# Mutating a minibinder against a bacterial rhodanese-like protein

The target was a bacterial rhodanese-like domain-containing protein.

Target sequence: MKDTTVKNIETVSTEELVIRLQQNPELQLWNVLTSEYYSNENIKGSRHVPLDQIGRELADKNLPRNTEIIVYCAGPECPQSGTAAQKLQALGYTNVKAYEGGLEEWEAAGHSIEKEKQQSAACH

Starting binder sequence: SPEKMKEFFRDLYREAFGDEPEEVAREAERLLDLAESNDEMWDKVFDFMFMEIFKKRAREAAQ

Here is the predicted structure of the unmutated complex.
């Protein structure tokens, strides 16, 4: 219907994500859950970059527009990854995909979920 | 750094809006100045740019 005026968000499967993690050490894999919904859990090799802080993250890291970015959230019913991908495309990023399976599918497939590490500060 | 973040924003802005009205550019600079003193404002600054890009695309789609 209006598909000619809005670019579709490209997606990746769990199997594709495994391959991309292995083949591109520069891959930006982001858990985009906002702080309200973030459970302190991430796919191994990813970072928490909340949906409402994506612009700040891009600017802070000065990421090139062609950086490979894959965004995910809690699972197939979570809309935040699609929204994040749309924001990134609007901000000029050309190599953005969504992993719609999220934490739910990754864990169900038997892959590692890591908790955000809390280390005691040894520096005084 | 605040200066690197401002430069990044201005580069994105020029790429997306190179010939847009001066009023939009002025508001963008005002928000950048506010963001320098308040980290939470950076998120609002980028949301402003996202919304302006979205409006531009909507105008172009209506052509």
């Amino acid at each position: 219907m209006k598909d000619t005026t809005v670019k579709n968000i490209e997606t990746v499967s769990t199997e594709e994500l495994v391959i991309r993690l292995q083949q591109n050490p520069e891959l930006q894999l982001w858990n985009v859950l906002t702080s309200e919904y973030y459970s302190n859990e991430n796919i191994k090799g990813s970072r928490h970059v909340p949906l409402d802080q994506i612009g700040r993250e891009l600017a802070d890291k000065n990421l090139p527009r062609n950086t490979e970015i894959i965004v995910y959230c809690a699972g197939p019913e979570c809309p935040q990854s699609g929204t994040a991908a749309q924001k990134l495309q609007a901000l000029g990023y050309t190599n953005v995909k969504a992993y719609e399976g999220g934490l739910e599918e990754w864990e169900a497939a038997g892959h590692s979920i890591e908790k955000e590490k809390q280390q005691s500060a040894a520096c005084h | 750094s605040p200066e690197k973040m401002k430069e990044f924003f201005r580069d994105l802005y020029r790429e997306a809006f190179g010939d847009e009205p001066e009023e939009v550019a002025r508001e963008a600079e005002r928000l950048l100045d506010l963001a320098e003193s308040n980290d939470e404002m950076w998120d609002k600054v980028f949301d402003f740019m996202f919304m302006e890009i979205f409006k531009k695309r909507a105008r172009e789609a209506a052509q």

All structures and outcomes here were predicted by computer, and none was measured in an experiment.

## 1. F50Y

The binder mutation F50Y, in helix 3, came out far ahead of the starting design in the prediction. Both rings lay against target K87 and A90, but the binder shifted. Its F9 gained target G55 and A59, its A16 reached target L91, and its M5 and F46 left target R56. The added hydroxyl may therefore have helped by changing how the binder sat. This variant became the running best.

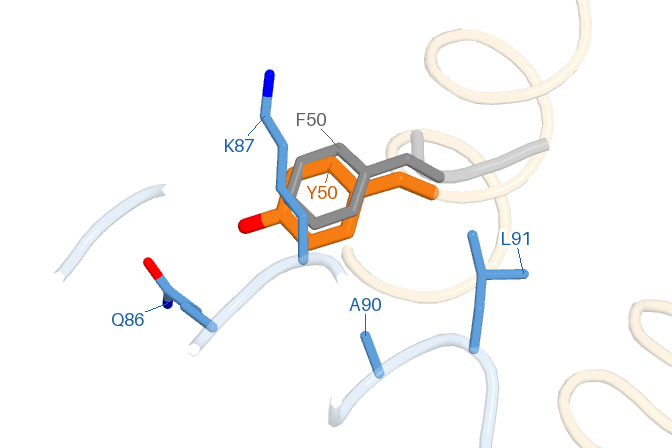
F50Y, with the old side chain in gray, the new one in orange, and target Q86, K87, A90 and L91 in blue. Here and below, any dashes link polar atoms that lie close in one sampled model; the discussion ignores those that don't recur across predictions.

## 2. L12M, I53V and F54L

Adding L12M, I53V and F54L gave what was expected to be a much stronger binder. In helix 1, the flexible M12 kept leucine's contacts with target R65 and L91 but lost Y93. In helix 3, the smaller V53 only grazed target A90 and L91, while position 54 had no consistent partner before or after. New packing of binder F8 on target R65 and binder M49 on target L91 may have contributed, but no single mutation could be credited. All three were carried forward.

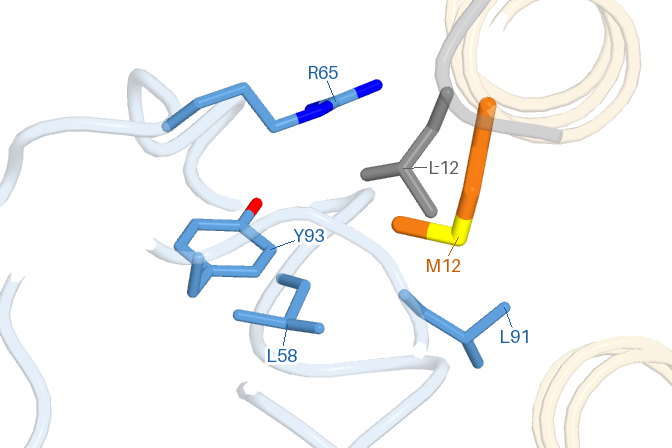
L12M beside target L58, R65, L91 and Y93.

## 3. A16N and F17L

With A16N and F17L in helix 1, the variant moved ahead of the running best in the prediction. Alanine had only brushed target L91, whereas asparagine rested against it and hydrogen-bonded to its backbone. An amide suits an exposed backbone group, and position 17 made no lasting contact, so N16 was the likelier contributor, though it was not tested alone. Both mutations were kept.

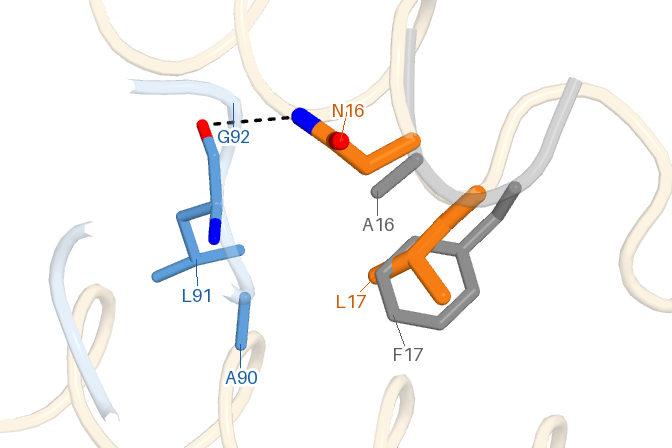
A16N and F17L with target A90, L91 and G92.

## 4. F8M, M12E and V53F

The combination of F8M, M12E and V53F fell far behind in the prediction. Binder F8 had touched target L58, A59 and N62, binder M12 target R65 and L91, and binder V53 target A90. The variant could not be placed reliably, so its contacts were unknown. A charge beside hydrophobic target L91 was one possible cost.

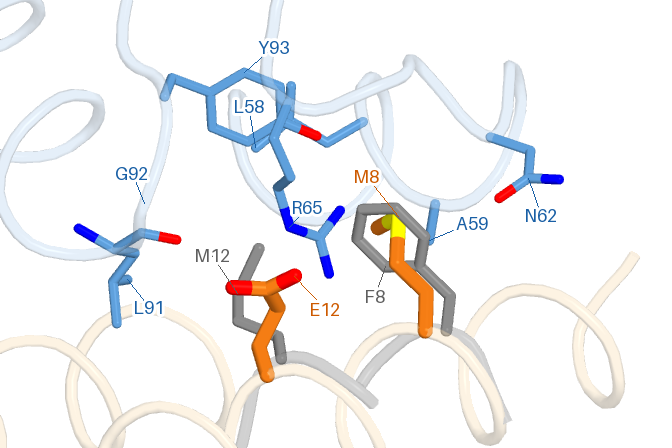
F8M and M12E laid onto the earlier design's pose, near target L58, A59, N62, R65 and L91.

## 5. F9L and F46I

A much weaker binder was expected from F9L with F46I. In helix 1, L9 kept target A59 but lost G55. In helix 3, F46 had spanned target I54, G55, L58, K87 and L91, of which isoleucine reached only G55 and L91. Binder M49 also left target L91. The smaller side chains probably covered this largely nonpolar surface less well.

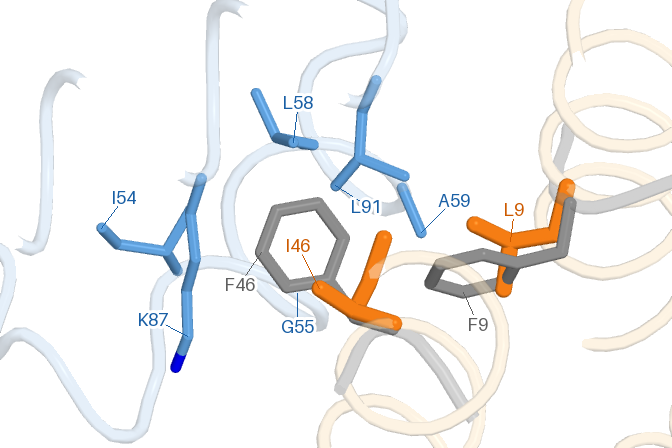
F46I and F9L among target I54, G55, L58, A59, K87 and L91.

## 6. M12W, E15W and Y50F

Together, M12W, E15W and Y50F landed far behind the running best in the prediction. No dependable binding arrangement emerged. The mutations put bulk where binder M12 had met target R65 and L91, removed the acid paired with target R65, and reversed the favorable tyrosine substitution beside target K87 and A90. Any of these could have contributed.

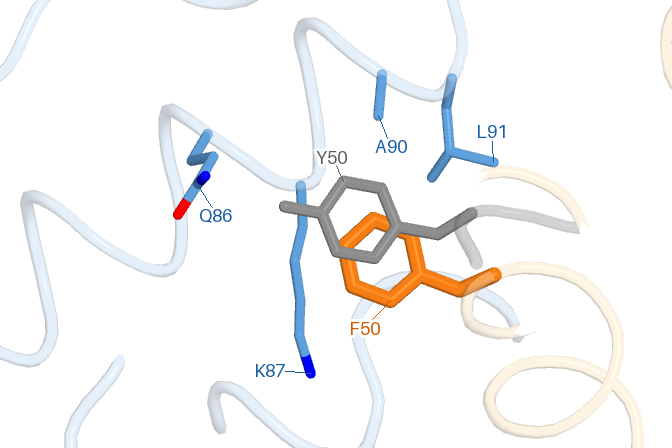
Y50F next to target Q86, K87, A90 and L91.

## 7. F8L and D39A

The variant carrying F8L and D39A was expected to bind more weakly. Binder L8 kept target L58, lost A59 and N62, and made a backbone hydrogen bond with target R65. Position 39, in helix 3, still only skimmed target R56. Binder N16 lost its hydrogen bond to target L91, a possible cost despite added packing by binder W42 and F46.

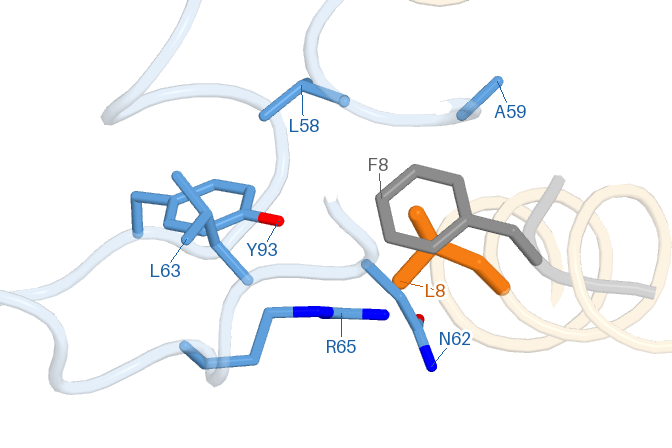
F8L with target L58, A59, N62 and R65.

## 8. D39E

D39E alone left the prediction essentially unchanged. The longer acid reached target R56, which aspartate had hardly touched, and formed a salt bridge. Exposed ion pairs often gain little because water competes for both charges, which may have applied here. The mutation was not kept.

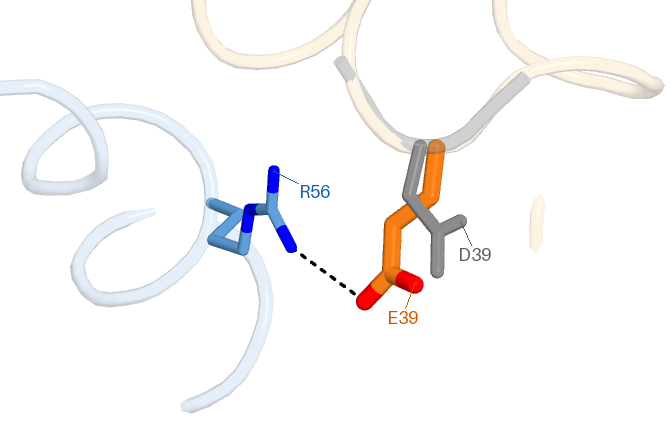
D39E and target R56.

## 9. D43Y and F46V

Pairing D43Y with F46V in helix 3 put the variant behind in the prediction. Binder D43 had nestled against target D52, Q53 and R56, hydrogen-bonded to the backbone of G55 and R56, and formed a salt bridge with R56. Tyrosine retained only the D52 contact, and binder V46 scarcely reached target G55 and L91. Polar anchoring and hydrophobic packing had diminished together, so their effects could not be separated.

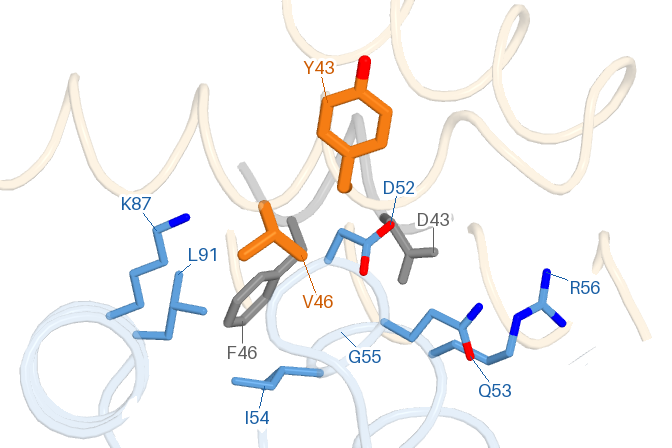
D43Y and F46V near target D52, G55, R56, K87 and L91.

## 10. Y50Q

On its own, Y50Q was predicted to weaken binding. Glutamine stayed against target K87 but traded A90 for L91, and binder R57 also lost target A90. A broad ring probably covered the methyl group of that alanine better than a narrow polar chain could.

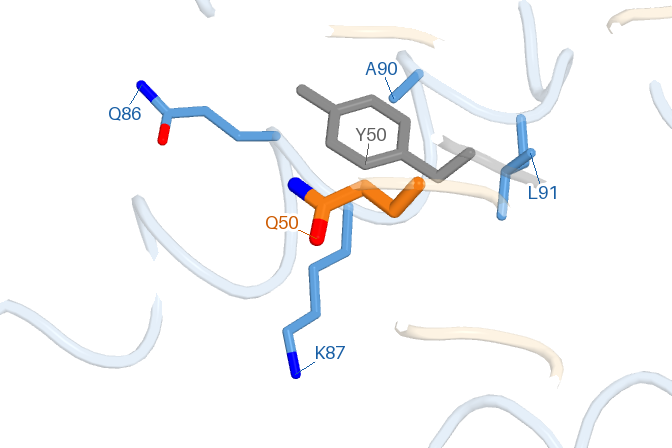
Y50Q alongside target Q86, K87, A90 and L91.

## 11. E15D, D43H and D47L

The prediction placed E15D, D43H and D47L behind the running best. Binder D15 preserved the salt bridge to target R65. Binder H43 hydrogen-bonded to the backbone of target L51, I54 and G55 but gave up R56, which paired with binder D39 instead. Binder L47 touched target K87 without the former salt bridge. Removing acids that faced basic residues was a plausible cause.

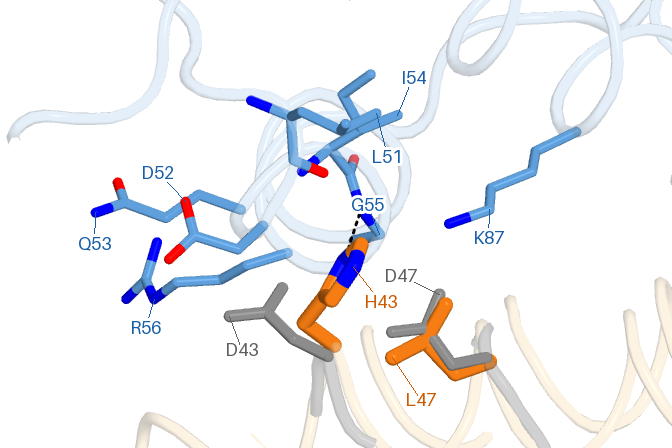
D43H and D47L with target L51, I54, G55, R56 and K87.

## 12. F8L and F46S

F8L combined with F46S was expected to yield a weaker binder. Binder L8 exchanged its packing for a backbone hydrogen bond with target R65. Binder S46 hydrogen-bonded to target K87 but left target I54, G55, L58 and L91. The new polar contacts apparently did not repay the lost nonpolar ones.

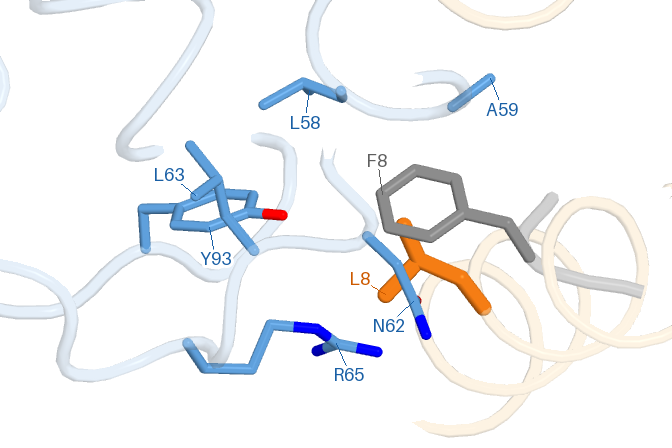
F8L beside target L58, A59, N62 and R65.

## 13. F9L

Tested alone, F9L came out about level in the prediction and was not kept. Leucine again held target A59 and lost G55, while binder F8 gained target R65. This suggested that the large setback in variant 5 came from F46I, either alone or in combination with F9L.

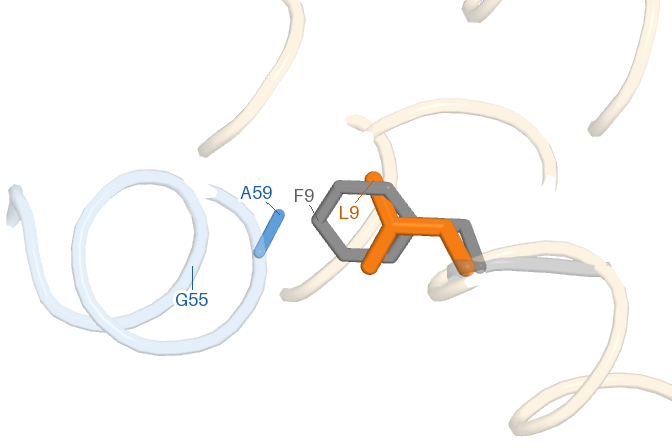
F9L next to target G55 and A59.

## 14. Y50E and V53W

With Y50E and V53W in helix 3, predicted binding was much weaker. Binder E50 formed a salt bridge with target K87 but lost A90, as did binder R57. Binder W53 touched target A90, as valine had. The pattern echoed Y50Q and suggested that an ion pair could not replace the ring, although the bulky tryptophan may have shared responsibility.

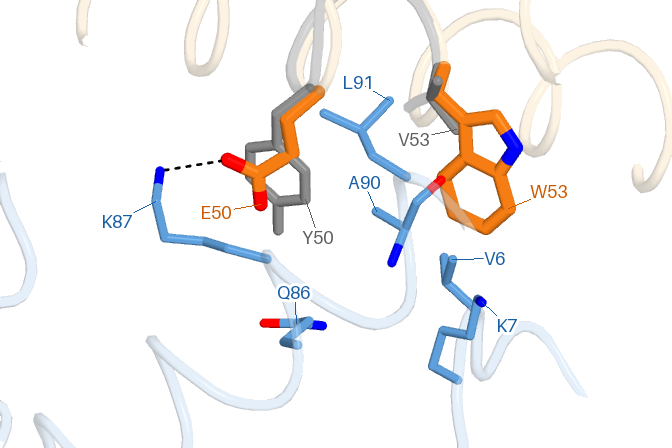
Y50E and V53W near target V6, K7, K87 and A90.

## 15. N16H

N16H roughly tied with the running best in the prediction. Histidine reproduced both the packing against target L91 and the hydrogen bond to its backbone, although binder M12 lost target R65. Either hydrogen-bonding side chain seemed adequate, and asparagine stayed.

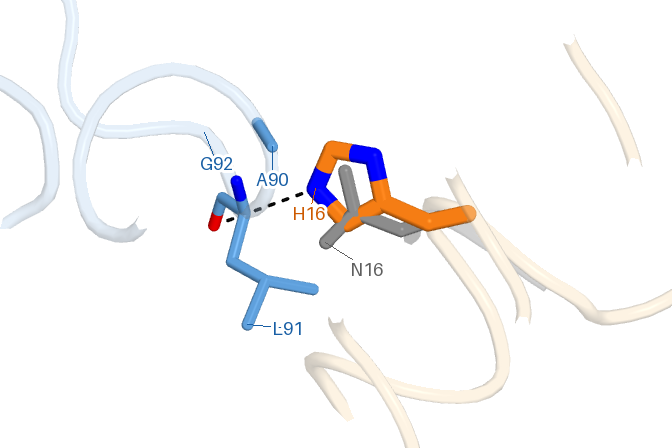
N16H with target A90, L91 and G92.

## 16. E15Q and D47W

The variant with E15Q and D47W trailed in the prediction. Binder Q15 replaced the salt bridge to target R65 with a hydrogen bond, and binder W47 replaced the one to target K87 with packing. Binder R57 gained a hydrogen bond to the backbone of target T5. As in variant 11, lost charge pairing was a likely cost, but neither mutation was isolated.

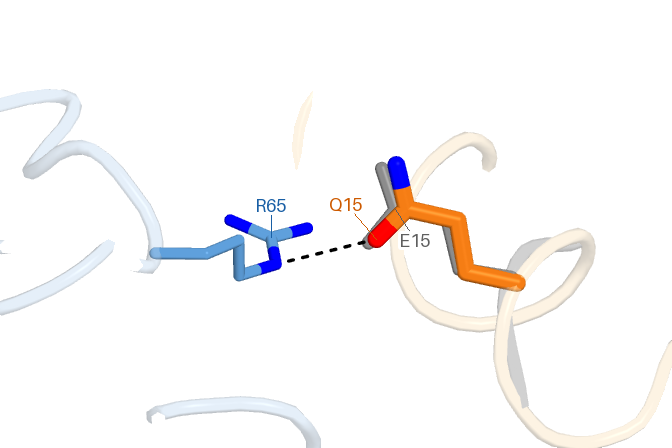
E15Q and target R65.

## 17. F8Q and E40K

F8Q with E40K made little difference to the prediction, and neither was kept. Binder Q8 retained only target N62, while position 40 in helix 3 remained at the fringe of target R56. Binder F9 and W42 picked up target L58 and A59, respectively, perhaps compensating. A ring at position 8 thus appeared dispensable in this setting.

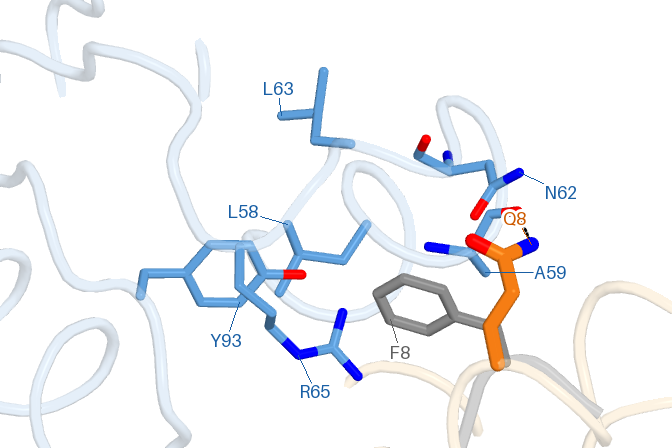
F8Q among target L58, A59, N62 and R65.

## The best design and what the predictions favor

Variant 3 was the best overall, carrying L12M, A16N, F17L, F50Y, I53V and F54L. It was expected to be a much stronger binder than the start, and its interface was modelled with confidence.

Final binder sequence: SPEKMKEFFRDMYRENLGDEPEEVAREAERLLDLAESNDEMWDKVFDFMYMEVLKKRAREAAQ

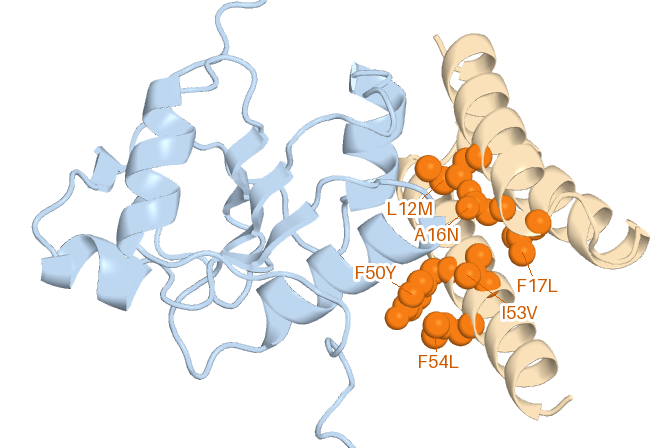
The final complex, with the target in pale blue, the binder in pale orange and the side chains that differ from the start as orange spheres.

The predictions favor an aromatic center on binder helix 3: F46 across target I54, G55, L58, K87 and L91, and tyrosine at 50 against target K87 and A90. Around it they favor acids facing basic residues, with binder D43 at target R56 and the adjacent backbone, binder D47 at target K87, and binder E15 at target R65. The evidence for these acids came only from combined mutations.

On helix 1, they favor methionine at 12 and a hydrogen-bond donor, asparagine or histidine, at 16, both beside target L91. Binder positions 8 and 9 tolerated some changes, and an extra salt bridge from position 39 brought no clear gain.

The predictions argue against shrinking binder F46 or replacing Y50 with a flexible polar chain. Less directly, they also disfavor removing the paired acids, putting a charge or great bulk at binder position 12, or placing a large aromatic residue at 53.